Engineer: The site on this target, a bacterial HMA domain-containing protein, features a phenylalanine tucked into a Cys-Pro-Phe-Cys motif.

The target sequence is: MSKIKRFFTAMVLIAAVTALSAGEQKTVTVRVDGLACPFCAYGLEKKLKKIEGVEKLEIKINDGLVTLYFREGAKIDKEEIAKKVREAGFTPRELQIEGESKKEIAAMKGQKISLNVKGMSCEGCVSRVKNTLTELDCVHDVQVSLSAEKAEFTCTDERVDQKTFVQAIEALGFKAELSKK

The starting minibinder, 94 residues long, is: NEDFERFEEYYLEFERRMDEMPPGSPEREAMERMSMRAFLRYLEEDMRKEEEEREFAEEMIREMRRFMRRERRRGLIARFIRRIFRRLARFFRR

Analyst: That is the target's Phe39, in a helix with Pro38, Cys40, Tyr42 and Glu45. All structures and binding effects here come from computation, and none is a measurement.

Engineer: What happens when the binder's Tyr10 goes to Met and its Tyr42 to Gln?

Analyst: Tyr10, in the first helix, lies against the target's Pro38, Ala41 and Tyr42 and hydrogen-bonds to Glu45. The binder's Tyr42, in the second helix, meets the target's Tyr42. The variant is predicted to be strongly deleterious, with no reliable placement. Losing either ring, or the hydrogen bond, could be responsible.

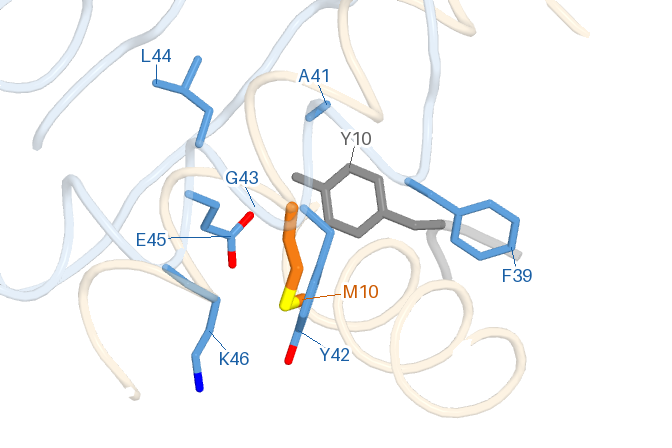
Tyr10 to Met near the target's Ala41, Tyr42 and Glu45, with the old side chain gray, the new one orange and target residues blue. In every panel, a dashed line is a polar contact in that particular model; the description keeps to bonds found in a majority of the models.

Engineer: And Phe7 to Met with Glu13 to Leu?

Analyst: In the first helix, Phe7 rests on the target's Phe39 and Tyr42, and Glu13 on its Pro38. The prediction is strongly deleterious, and the complex is uncertain. Flexible methionine may replace a flat ring poorly, though Leu13 could also contribute.

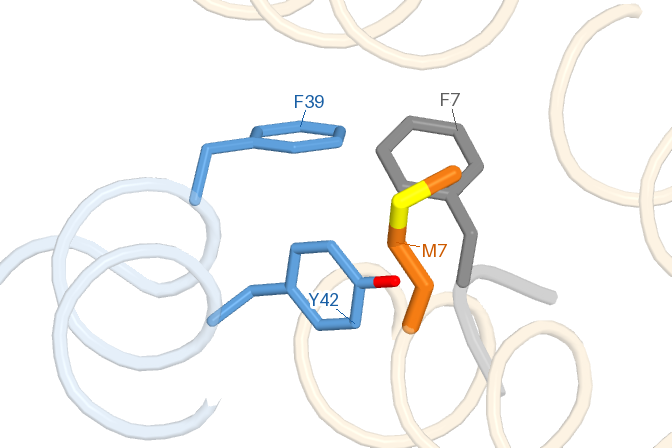
Phe7 to Met beside the target's Phe39 and Tyr42.

Engineer: How about Glu13 to Asp with Arg17 to His?

Analyst: Both old residues touch the target's Pro38, and Arg17 also reaches Ile61 and hydrogen-bonds to Asn62. A large deleterious effect is predicted, without a dependable binding mode. Both replacements are shorter and may fall short of those partners.

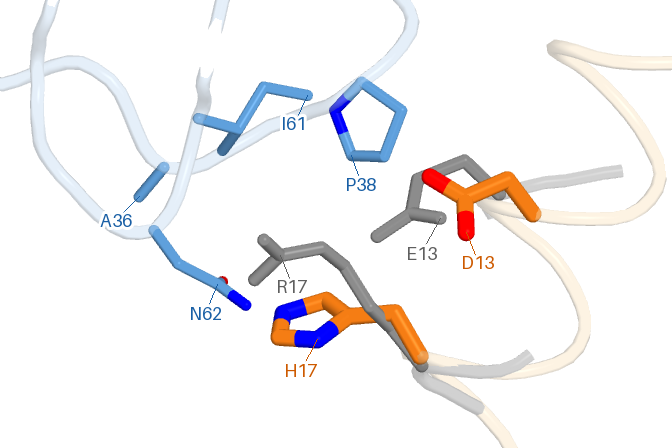
Arg17 to His and Glu13 to Asp near the target's Pro38, Ile61 and Asn62.

Engineer: What of Ala30 to Gly with Ile81 to Asn?

Analyst: Ala30, in the second helix, only grazes the target's Gly124, while Ile81, in the fourth, contacts its Phe39. This pair is predicted to be severely deleterious, leaving the docking unresolved. Glycine may loosen the helix, or asparagine may disrupt nonpolar packing.

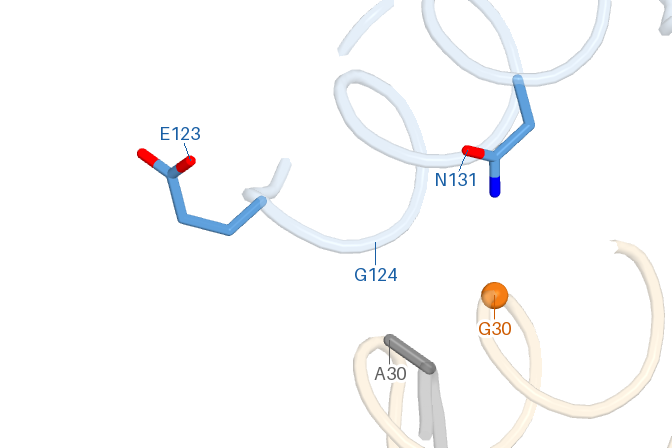
Ala30 to Gly near the target's Glu123, Gly124 and Asn131.

Engineer: Suppose Phe7 goes to Ser and Arg17 to Asn.

Analyst: Phe7 covers the target's Phe39 and Tyr42, and Arg17 spans Pro38, Ile61 and Asn62. The predicted effect is strongly deleterious, and no trustworthy arrangement emerges. Small polar side chains probably leave both patches uncovered.

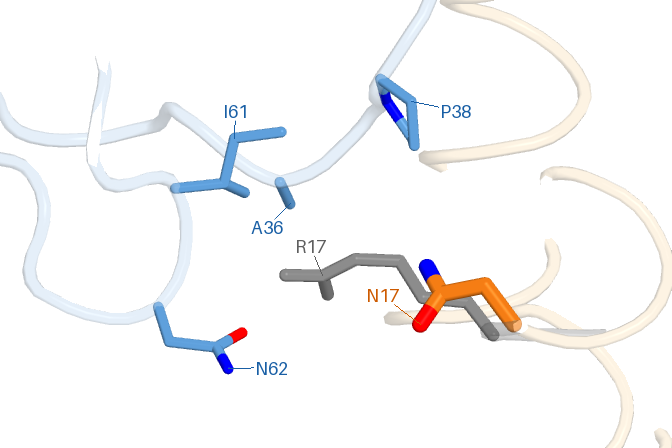
Arg17 to Asn near the target's Pro38, Ile61 and Asn62.

Engineer: What about Phe14 to Trp with Met31 to Phe?

Analyst: Phe14, in the first helix, sits on the target's Pro38 and Phe39, and Met31, in the second, on its Cys37. The variant is predicted to be beneficial, so both substitutions enter the parent sequence. Trp14 keeps the same partners, while Phe31 moves onto Pro38. Aromatic faces pack well against proline, which may explain the gain, but neither substitution is isolated.

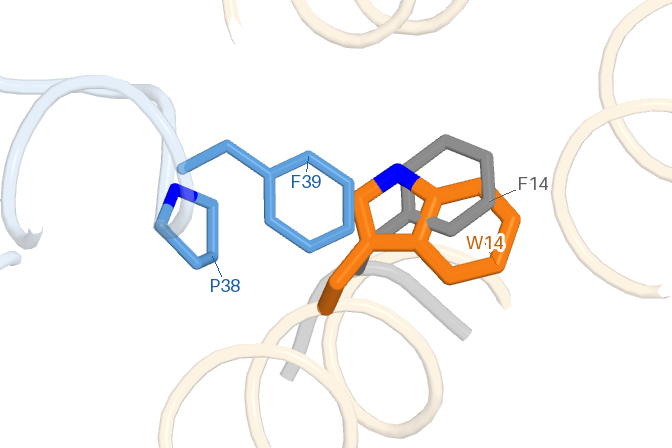
Phe14 to Trp beside the target's Pro38 and Phe39.

Engineer: And Phe7 to Tyr with Arg37 to Lys?

Analyst: Phe7 lies on the target's Phe39 and Tyr42, and Arg37, in the second helix, just brushes its Asn131. Against the updated parent sequence, this is predicted to be strongly deleterious. Tyr7 keeps both partners and Lys37 meets the target's Glu135, but the binder shifts and its Met34 leaves the target's Cys37. The added hydroxyl may fit poorly, though the lysine could be the cause.

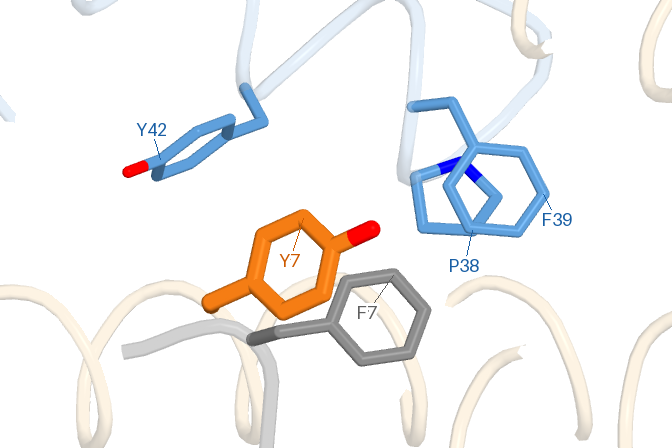
Phe7 to Tyr beside the target's Pro38, Phe39 and Tyr42.

Engineer: How does Phe7 to Met fare alongside Arg16 to Asp?

Analyst: Phe7 has those same aromatic partners, whereas Arg16, in the first helix, has no consistent target contact. The outcome is predicted to be heavily deleterious, with the placement uncertain. Met7 now appears with different companions and the same result, which points toward the missing ring, although Asp16 might weaken the helix.

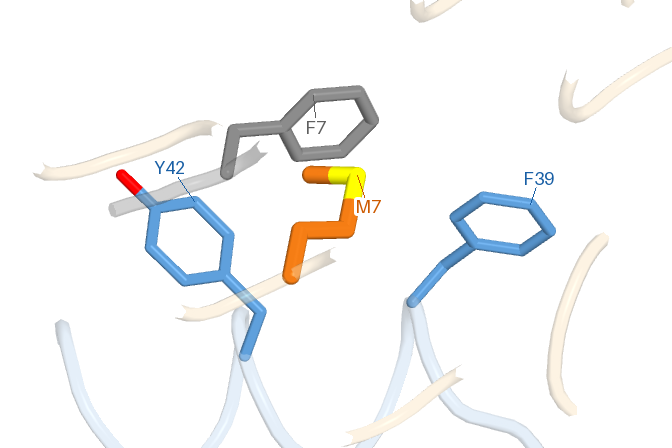
Phe7 to Met next to the target's Phe39 and Tyr42.

Engineer: What comes of Asp3 to Met with Ala38 to Leu?

Analyst: Asp3, in the first helix, forms a salt bridge with the target's Lys46, and Ala38, in the second, touches its Phe39 and Cys40. The prediction is sharply deleterious. Met3 meets the target's Tyr42 instead, and Leu38 contacts Cys37 and Cys40 but not Phe39. The binder's Arg6 loses its packing against Tyr42 and Glu45, and its Arg17 leaves Ile61. The lost salt bridge or leucine's branched shape may unsettle the fit.

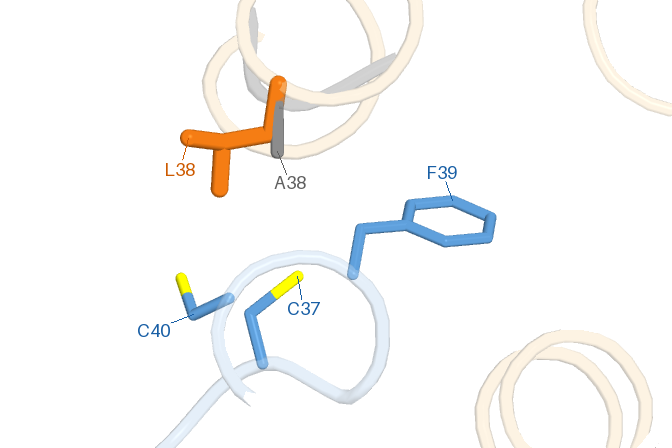
Ala38 to Leu beside the target's Cys37, Phe39 and Cys40.

Engineer: And Tyr10 to Trp with Arg37 to Tyr?

Analyst: Tyr10 covers the target's Pro38, Ala41, Tyr42 and Glu45, while Arg37 skims its Asn131. This variant is predicted to be neutral, and the parent sequence stands. Trp10 keeps those partners, including the Glu45 hydrogen bond, and adds Ile59. Tyr37 lies on the target's Gly124 and Ser127. Another aromatic hydrogen-bond donor seems acceptable at position 10, but the extra contacts bring no evident gain.

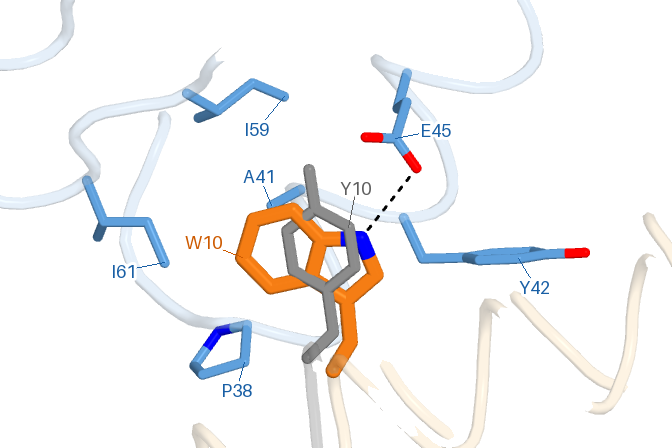
Tyr10 to Trp among the target's Pro38, Ala41, Tyr42, Glu45 and Ile59.

Engineer: What about Ala38 to Tyr with Arg74 to Pro?

Analyst: Ala38 touches the target's Phe39 and Cys40, and Arg74, in the fourth helix, has no lasting target contact. A beneficial effect is predicted, and both are carried forward. Tyr38 keeps alanine's partners and adds the target's Cys37 and Phe90, while the binder's Phe31 also gains Cys37. The ring plausibly fills space beside the cysteines. Pro74 stays off the interface, though an indirect contribution is possible.

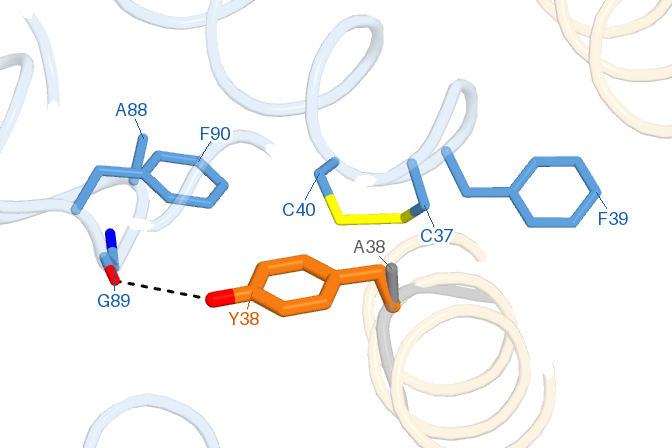
Ala38 to Tyr among the target's Cys37, Phe39, Cys40 and Phe90.

Engineer: Suppose Phe31 goes to Leu and Ile81 to Val.

Analyst: Phe31 now covers the target's Cys37 and Pro38, and Ile81 meets its Phe39. Relative to the new parent sequence, the pair is predicted to be strongly deleterious, with no convincing docking. Both remain nonpolar, so reduced size or altered shape may be the problem.

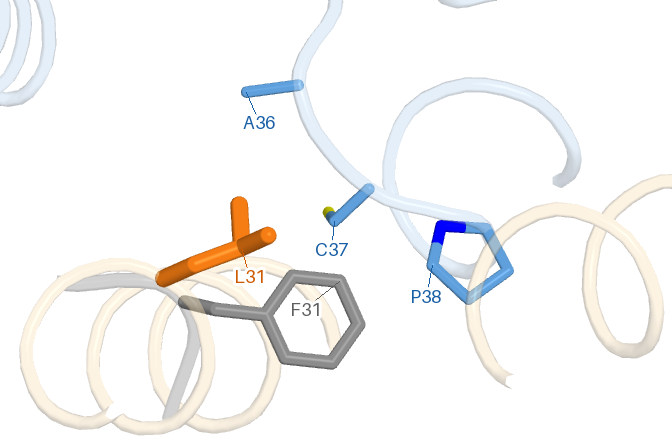
Phe31 to Leu beside the target's Ala36, Cys37 and Pro38.

Engineer: And Arg17 to Met with Ile81 to Leu?

Analyst: Arg17 contacts the target's Pro38, Ile61 and Asn62, and Ile81 its Phe39. The predicted effect is neutral, so neither is kept. Met17 retains Pro38 and Ile61 without the Asn62 hydrogen bond, suggesting that reach matters more than charge. Leu81 no longer holds Phe39, so that contact looks dispensable, which casts more suspicion on Leu31 in the previous variant.

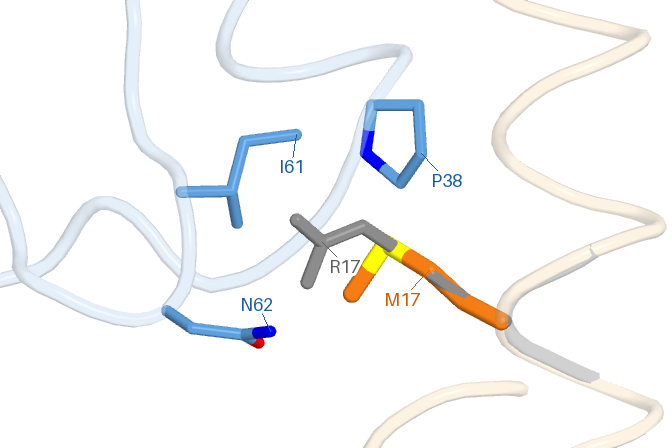
Arg17 to Met near the target's Pro38, Ile61 and Asn62.

Engineer: How about Phe7 to Gln with Tyr38 to Gln?

Analyst: Phe7 lies on the target's Phe39 and Tyr42, and Tyr38 on its Cys37, Phe39, Cys40 and Phe90. The variant is predicted to be severely deleterious, and its position is unresolved. Polar amides probably substitute poorly for rings on this largely nonpolar surface.

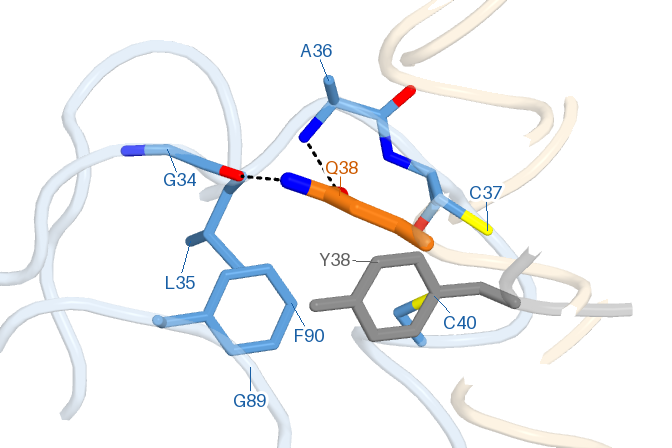
Tyr38 to Gln near the target's Cys37, Cys40 and Phe90.

Engineer: What does Glu13 to Asp with Arg17 to His do in the current parent sequence?

Analyst: Both old residues still touch the target's Pro38, with Arg17 extending to Ile61 and Asn62. Here too the prediction is strongly deleterious. Asp13 hydrogen-bonds to the Ile61 backbone and His17 to Asn62, but the binder shifts. Its Tyr11 and Trp14 leave the target's Phe39, and its Asp3 loses the Lys46 salt bridge. The shorter side chains may gain their polar bonds at the expense of central packing.

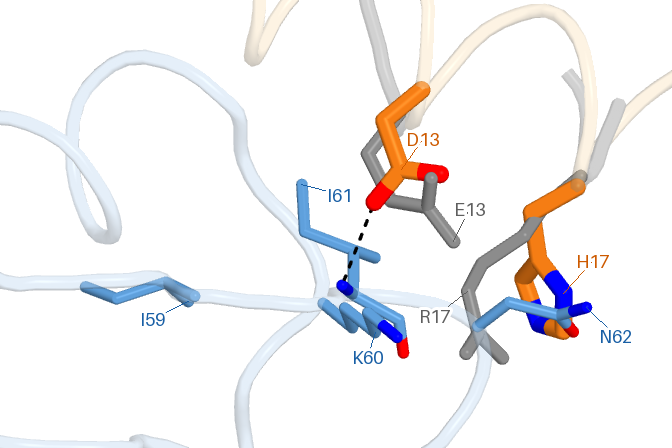
Arg17 to His and Glu13 to Asp near the target's Ile59, Ile61 and Asn62.

Engineer: Which design comes out best overall?

Analyst: The one combining Phe14 to Trp, Met31 to Phe, Ala38 to Tyr and Arg74 to Pro. It is predicted to be far better than the start, with a confidently modelled interface.

Its sequence is: NEDFERFEEYYLEWERRMDEMPPGSPEREAFERMSMRYFLRYLEEDMRKEEEEREFAEEMIREMRRFMRRERRPGLIARFIRRIFRRLARFFRR

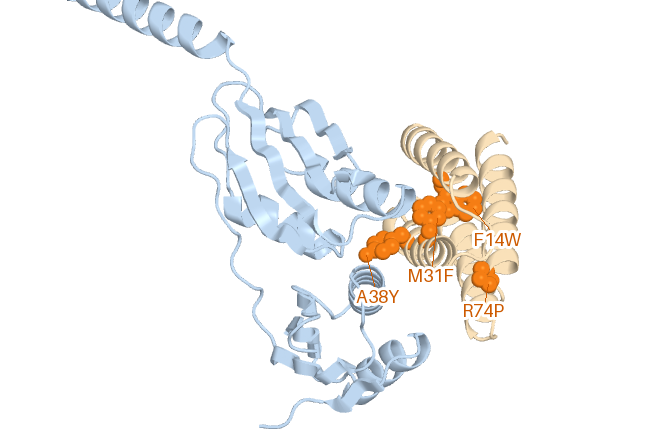
The final complex, with the target pale blue, the binder pale orange and side chains that differ from the start as orange spheres.

Engineer: So what does this target want from a binder?

Analyst: The predictions favor aromatic cover over the target's Cys37, Pro38, Phe39, Cys40 and Tyr42, supplied by the binder's Phe7, Trp14, Phe31 and Tyr38. They also favor an aromatic donor to Glu45 at binder position 10, either Tyr or Trp, and a long side chain at 17, either Arg or Met. At the rim, the modelled salt bridges from the binder's Asp3 and Asp46 to the target's Lys46, and from its Arg6 to Glu45, look worth keeping.

They disfavor replacing Phe7, trading the central rings for aliphatic or small polar side chains, and shortening positions 13 and 17 together. Because the substitutions all come in pairs, these preferences for individual positions remain inferences.